Designing a nanobody against a Curtobacterium UPF0102 protein

The site on the UPF0102 protein EDF64_104345 from Curtobacterium posed a problem of mixed chemistry. Its helical, strand and loop segments put nonpolar side chains among several arginines and an aspartate. A binder had to cover the greasy surface while leaving those charges access to water or a polar partner.

Target sequence: MEQTPLRNGSLGRFGEDRAAEWLEERGFRLVERNWRCARGEVDIIAWHSCTLVFIEVKTRSGISTGHPFEAITASKMSRLRRLVPAWFDDHPEVSARAVRIDAVAVHVDGDRVVVEHLEGVR

Starting nanobody sequence: EVQLQASGGGLVQAGGSLRLSCAASGSILSIDVVAWYRQSPGKERELVAKSFDGTTTYADSVKGRFTISNDAAKNTVDLQMNSLKPEDTAVYYCNALLYIDDGGIDGWAGVWGQGTQVTVSS

Backbone model:
Amino acid sequence: MEQTPLRNGSLGRFGEDRAAEWLEERGFRLVERNWRCARGEVDIIAWHSCTLVFIEVKTRSGISTGHPFEAITASKMSRLRRLVPAWFDDHPEVSARAVRIDAVAVHVDGDRVVVEHLEGVR
Amino acid sequence: EVQLQASGGGLVQAGGSLRLSCAASGSILSIDVVAWYRQSPGKERELVAKSFDGTTTYADSVKGRFTISNDAAKNTVDLQMNSLKPEDTAVYYCNALLYIDDGGIDGWAGVWGQGTQVTVSS
Repeated sequence: MEQTPLRNGSLGRFGEDRAAEWLEERGFRLVERNWRCARGEVDIIAWHSCTLVFIEVKTRSGISTGHPFEAITASKMSRLRRLVPAWFDDHPEVSARAVRIDAVAVHVDGDRVVVEHLEGVR
Repeated sequence: EVQLQASGGGLVQAGGSLRLSCAASGSILSIDVVAWYRQSPGKERELVAKSFDGTTTYADSVKGRFTISNDAAKNTVDLQMNSLKPEDTAVYYCNALLYIDDGGIDGWAGVWGQGTQVTVSS
């Protein structure tokens, strides 16, 4: 009996877990994952030093060519930009002198996992 | 760097009015979350008014008497205080989440202004 391959939701969860581990190894301290509000969802929120970073994670399987961050559209970035203030409205106890948005791409090819990180989305 | 400057405090008789102003300076694209807090001697700092995404929230003790407003052209947030009472005597602080231009990398800064004293005599 053949095993069902990972569904898109399961692949995305796997990629987020790998991204979280990768970030922690590089000095990020995770605050929250998969925060949701009426306006959408933020995948990972973490401190990096004194900067609070809102992180979008994209996971792909198989061999990929081209630029891994091309899948992060202007529309998605606009939504993330609106989510940052919403998070702070929901967390009045948090004070952060610097806040940014990062992107993380996770490529899964069999047992190989490659993580790419874009610090500061333009 | 970005800063907030609160002003407009002073001495006023009960029943009078004051307008507090909070001016943001620096490379600011927008004021995304803004709040006014106050602290009376021996008491904890309390939220007075907050504005986020077109929605305003007021403490019950000031509702109907105080109005928060924004001037995007001047990068200011004002608190109009009418029908002042002696119990409104406090140091008033503004706080904002500012969306900033950092050389092509978008980000935010959470900033507190210095306090401005309001004294309401009977």

Residues were numbered sequentially along each chain, not by an antibody scheme. All structures were computed, and the effect of each mutation was inferred from the modelled interface rather than measured.

In the starting model, binder Asp32 and Val33 in CDR1, Phe52 in CDR2 and Leu97 in CDR3 gathered around Pro85 in a target helix. Binder Lys50 and Asp53 formed salt bridges with target Asp89 and Arg39, respectively, while binder Trp108 and Gly110 paired their backbones with target Val99 and Ala96. This design was the initial reference, meaning the best design so far, on which each trial was built and against which it was judged.

Trial 1 put tryptophan in place of Tyr99, aspartate in place of Ile105 and alanine in place of Gly107 in CDR3, a combination predicted to be very harmful. Tyr99 had hydrogen-bonded to target Arg81, Ile105 had rested on target Gly120, and Gly107 had grazed target Val99. None of the replacements kept a steady contact, though the blame could not be divided among them.

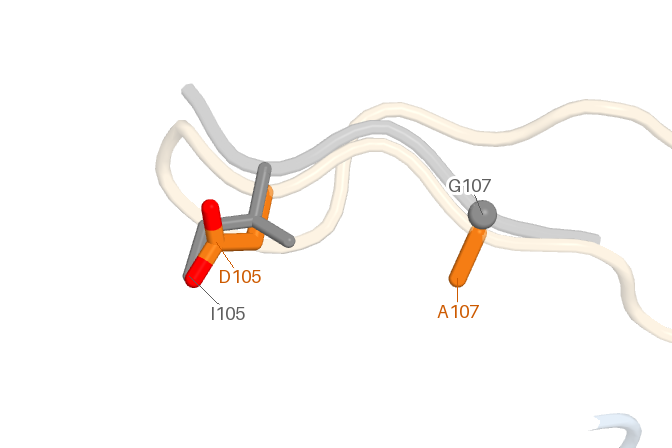
Aspartate in place of Ile105 and alanine in place of Gly107, with the old binder laid onto the new pose; old side chains are gray, new ones orange and target residues blue, though none is close enough to appear here. Here and below, any dashes link polar atoms that lie close in one sampled model; the text goes by what most predictions agree on, which may be fewer bonds.

In trial 2, serine in place of Asp32 in CDR1 was predicted to be strongly harmful. Serine still touched target Pro85, and binder Val33 gained contact with target Asp89, but binder Trp108 lost target Ile101. The local contacts did not explain so large a penalty, and an indirect effect on how CDR3 sat was only a possibility.

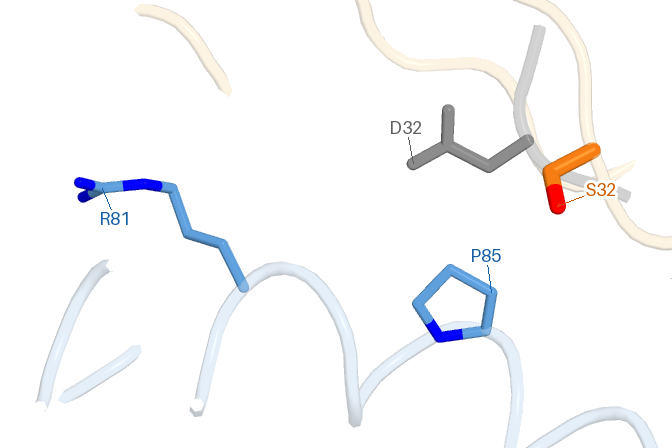
Serine in place of Asp32, beside target Arg81 and Pro85.

Aspartate in place of Gly110 in CDR3, the mutation in trial 3, was predicted to be harmful. The backbone hydrogen bond with target Ala96 survived, and the new residue also leaned against that alanine. The cost may have come from partly shielding a carboxylate from water without giving it a positive partner.

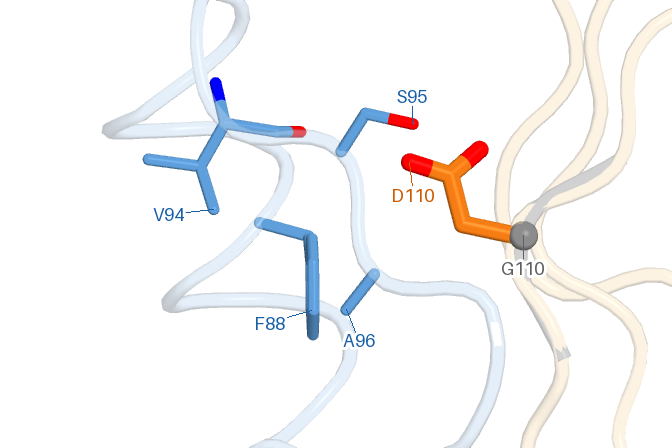
Aspartate in place of Gly110, with target Phe88, Val94, Ser95 and Ala96.

Trial 4 combined histidine in place of Tyr99, leucine in place of Ile105, aspartate in place of Gly107 and tyrosine in place of Trp108. These CDR3 mutations were predicted to be very harmful. Trp108 had lain against target Arg81, Val84, Pro85, Val99 and Ile101. The smaller tyrosine hydrogen-bonded to the Arg81 backbone but lost Ile101 and the backbone pairing with Val99. Binder His99 and Leu105 found no stable partners, Asp107 only skimmed target Val99, and binder Trp112 picked up target Ser95. Poorer filling between the target's helix and strand plausibly contributed.

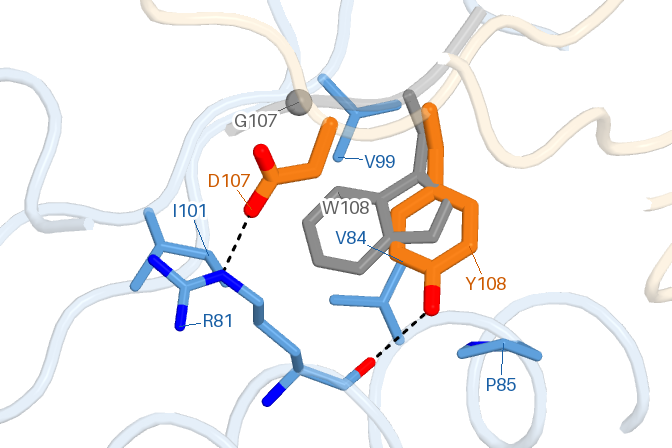
Tyrosine in place of Trp108 and aspartate in place of Gly107, with target Arg81, Val84, Pro85, Val99 and Ile101.

For trial 5, glutamine in place of Ala109 in CDR3 was predicted to be harmful. Alanine had only brushed target Ala96 and Arg97, whereas glutamine settled against Arg97. The closer contact brought no benefit, and the contacts gave no clear reason for the loss.

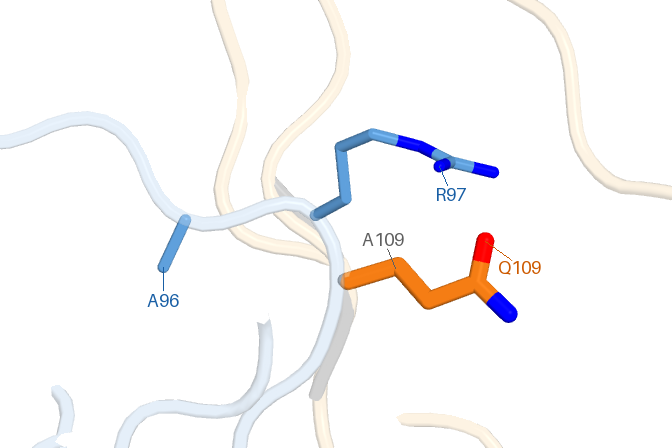
Glutamine in place of Ala109, near target Ala96 and Arg97.

Trial 6, with glycine in place of Leu97 in CDR3, was predicted to be severely harmful. Leucine had covered target Pro85 and Phe88, and without it the binder could not be placed reliably. Glycine removed a nonpolar side chain and allowed more backbone freedom, either of which could have undermined the fit against the helix.

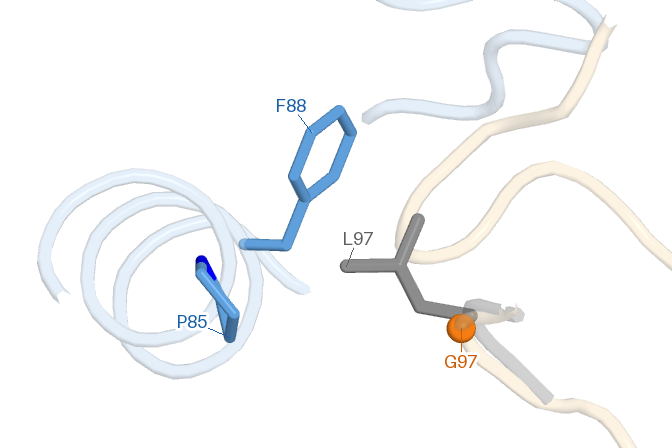
Glycine in place of Leu97, laid onto the earlier pose beside target Pro85 and Phe88.

Trial 7 introduced glycine in place of Ser30 in CDR1, phenylalanine in place of Asp53 in CDR2 and asparagine in place of Tyr99 in CDR3, and was predicted to be very harmful. No trustworthy arrangement of the complex emerged. Ser30 had made no lasting target contact, so removing the partners of target Arg39 and Arg81 seemed the likelier cause, although a looser CDR1 could not be excluded.

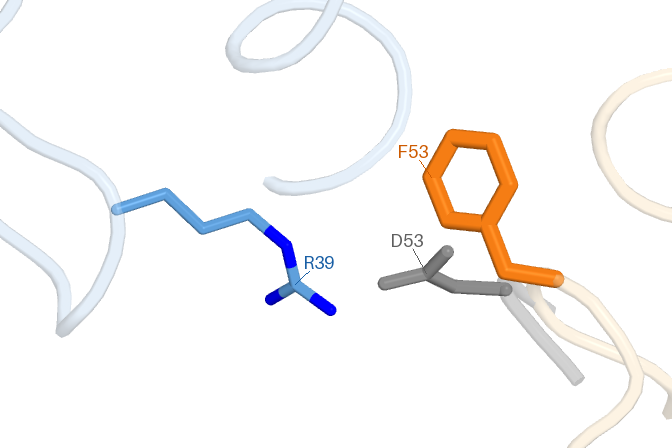
Phenylalanine in place of Asp53, laid onto the earlier pose beside target Arg39.

In trial 8, phenylalanine in place of Tyr99 in CDR3 was predicted to be helpful, and this variant replaced the starting design as the reference. Removing the hydroxyl exchanged a hydrogen bond to target Arg81 for packing against the same residue. Arginine's aliphatic stem and flat charged head can both accommodate an aromatic ring, and that kind of contact apparently suited this position better.

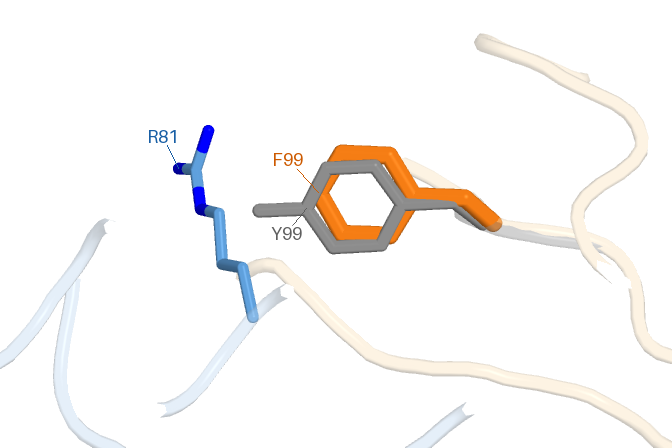
Phenylalanine in place of Tyr99, beside target Arg81.

Trial 9 joined phenylalanine in place of Asp32 in CDR1 with glutamine in place of Asp106, alanine in place of Gly107 and tyrosine in place of Trp108 in CDR3. The set was predicted to be strongly harmful, and the binder's position became uncertain. In the reference, Asp106 had formed a salt bridge with target Arg81, and Trp108 had spanned the target's helix and strand. Losing either could have mattered, as could added bulk beside target Pro85.

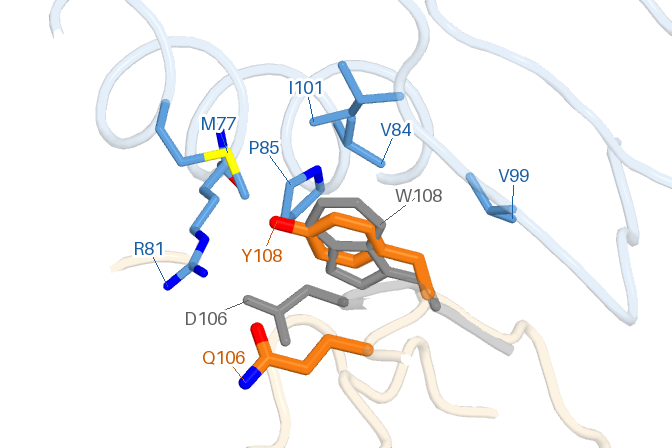
Tyrosine in place of Trp108 and glutamine in place of Asp106, laid onto the earlier pose with target Met77, Arg81, Val84, Pro85, Val99 and Ile101.

Glutamine in place of Asp53 in CDR2 was predicted to be very harmful in trial 10. The salt bridge with target Arg39 became a hydrogen bond. Farther away, binder Phe99 lost target Arg81, and binder Gly104 lost a backbone hydrogen bond to target Arg122, which binder Ile105 now touched. The result suggested that Arg39 called for a negative charge and that a neutral amide was a poor substitute.

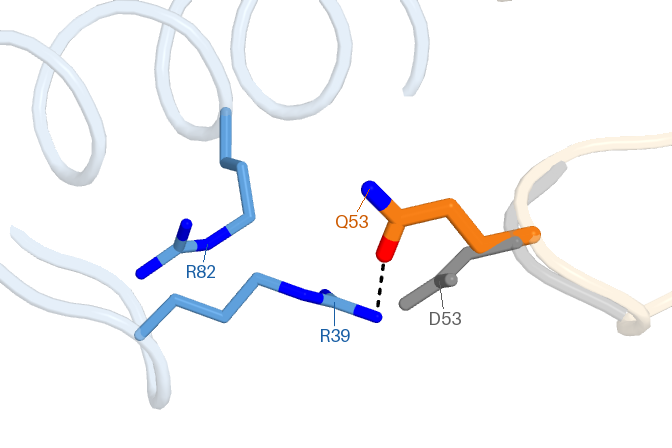
Glutamine in place of Asp53, with target Arg39 and Arg82.

Trial 11 put aspartate in place of Trp108 in CDR3, a mutation predicted to be severely harmful. The variant had no dependable placement on the target. A short, charged side chain presumably could not stand in for the broad indole against target Val84, Pro85, Val99 and Ile101, even with target Arg81 nearby.

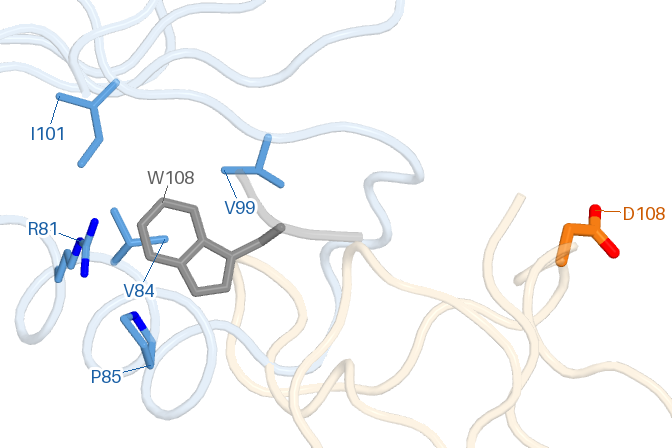
Aspartate in place of Trp108, laid onto the earlier pose with target Arg81, Val84, Pro85, Val99 and Ile101.

Trial 12 brought isoleucine in place of Val33 in CDR1, tyrosine in place of Phe52 in CDR2, and asparagine in place of Asp102 and histidine in place of Gly110 in CDR3. Together they were predicted to be helpful, and all entered the reference. Ile33 kept target Pro85 and extended to Phe88 and Asp89. Tyr52 retained target Pro85 and Asp89, gave up Arg39 and hydrogen-bonded to the Ala86 backbone. Asn102, like its predecessor, had no steady target contact.

Binder His110 preserved the pairing with target Ala96, adding packing against target Phe88 and Pro92 and hydrogen bonds with Val94 and Ser95. Binder Val2, Ala109 and Val111 engaged target Arg97, while binder Lys50 lost its hydrogen bond to the target Asp89 backbone and Trp108 left target Pro85. Fuller coverage of the helix may have helped, but no mutation could be credited alone.

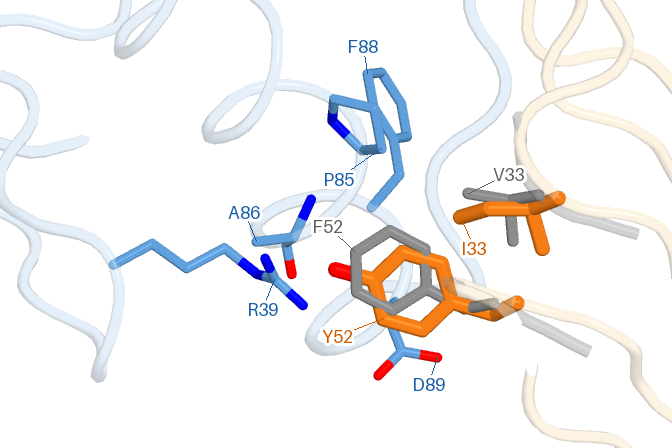
Tyrosine in place of Phe52 and isoleucine in place of Val33, with target Arg39, Pro85, Ala86, Phe88 and Asp89.

In trial 13, phenylalanine in place of Ile105, tyrosine in place of Asp106 and glycine in place of His110, all in CDR3, were predicted to be helpful and were carried into the reference. Position 105 moved its contact from target Gly120 to Ala98. Tyr106 lay against target Arg122, whereas aspartate had only grazed target Val121, and binder Asp101 gained a salt bridge with that arginine. Gly110 kept just the backbone pairing with target Ala96. The recent contacts with target Arg97 vanished, Lys50 recovered its hydrogen bond, and Tyr52 rested on target Ala86. The gains around Arg122 may have outweighed the losses, or histidine's extra contacts may have been worth little.

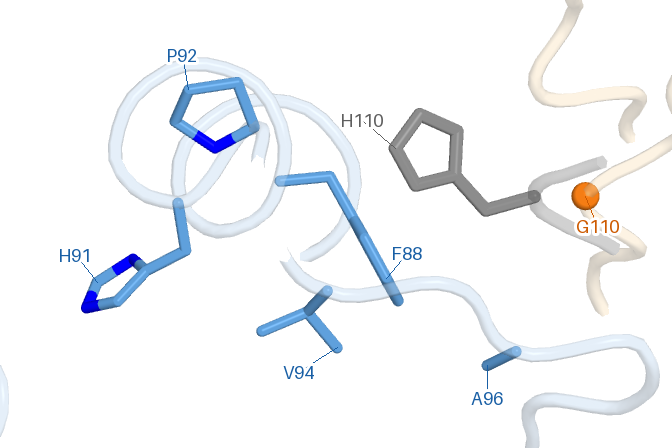
Glycine in place of His110, with target Phe88, His91, Pro92, Val94 and Ala96.

Trial 14 combined asparagine in place of Asp53 in CDR2 with histidine in place of Phe105 and leucine in place of Gly107 in CDR3, and was predicted to be very harmful. Asn53 scarcely reached target Arg39, His105 lost target Ala98, and Leu107 stayed at the margin of target Val99. The bridge from binder Asp101 to target Arg122 also disappeared. This agreed with a need for charge at position 53, though the other mutations may have shared responsibility.

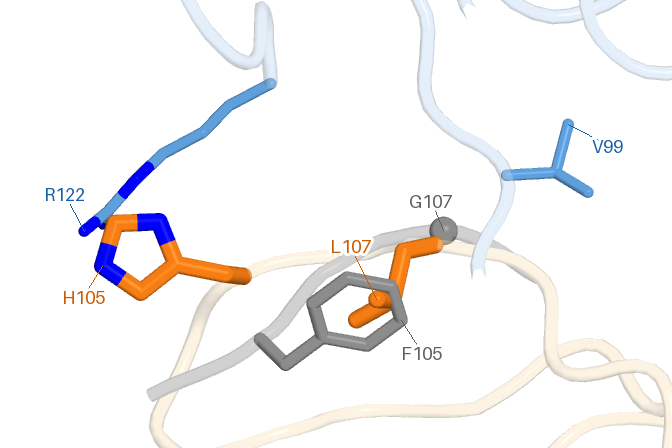
Histidine in place of Phe105 and leucine in place of Gly107, with the old binder laid onto the new pose near target Val99 and Arg122.

Trial 15 put tyrosine in place of Asp32 in CDR1, leucine in place of Tyr52 in CDR2 and threonine in place of Tyr106 in CDR3, with an effect predicted to be strongly harmful. The complex could not be modelled with confidence. Possible causes included crowding at target Pro85 and removal of the rings that had covered the target helix and Arg122.

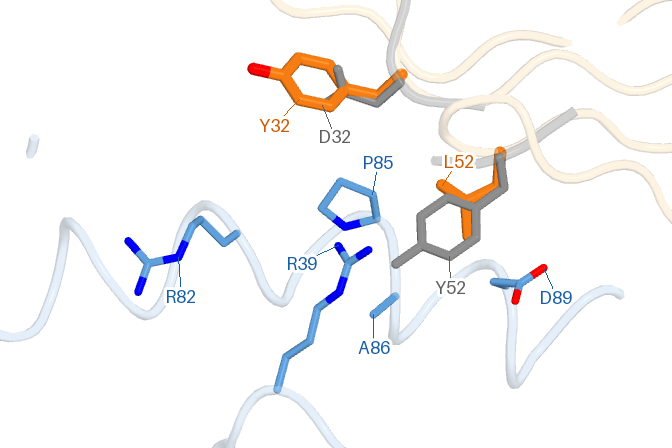
Leucine in place of Tyr52 and tyrosine in place of Asp32, laid onto the earlier pose with target Arg39, Arg82, Pro85, Ala86 and Asp89.

The best design came from trial 13. It had a confidently modelled interface and was predicted to be far better than the start, from which it differed by Ile33, Tyr52, Phe99, Asn102, Phe105 and Tyr106.

Final sequence: EVQLQASGGGLVQAGGSLRLSCAASGSILSIDIVAWYRQSPGKERELVAKSYDGTTTYADSVKGRFTISNDAAKNTVDLQMNSLKPEDTAVYYCNALLFIDNGGFYGWAGVWGQGTQVTVSS

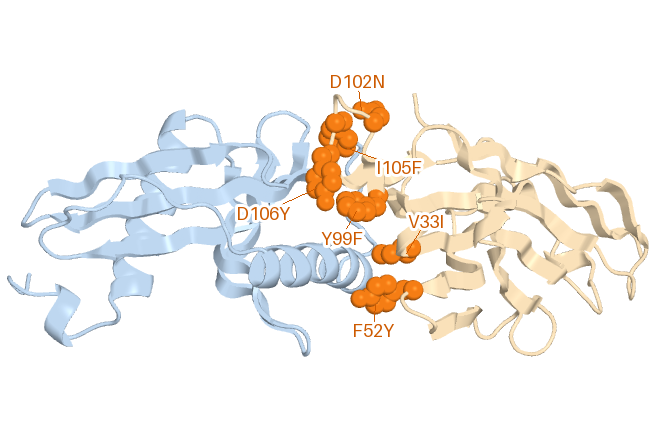
The whole final complex, with the target pale blue, the binder pale orange and side chains that differ from the start as orange spheres.

The predictions favored a nonpolar core flanked by paired charges. The clearest support was for binder Trp108 between the target's helix and strand, Leu97 over target Pro85 and Phe88, Phe99 against target Arg81 and a negative charge at binder position 53 facing target Arg39. Binder Asp32 was also preferred to serine, for unclear reasons. Isoleucine at binder position 33 and aromatic rings at 52, 105 and 106 were favored only within combinations, and the salt bridges from binder Lys50 and Asp101 were never tested directly. The predictions argued against shrinking the core side chains, neutralizing Asp53, or putting glutamine at binder position 109 or aspartate at 110, where extra contact did not make a better design.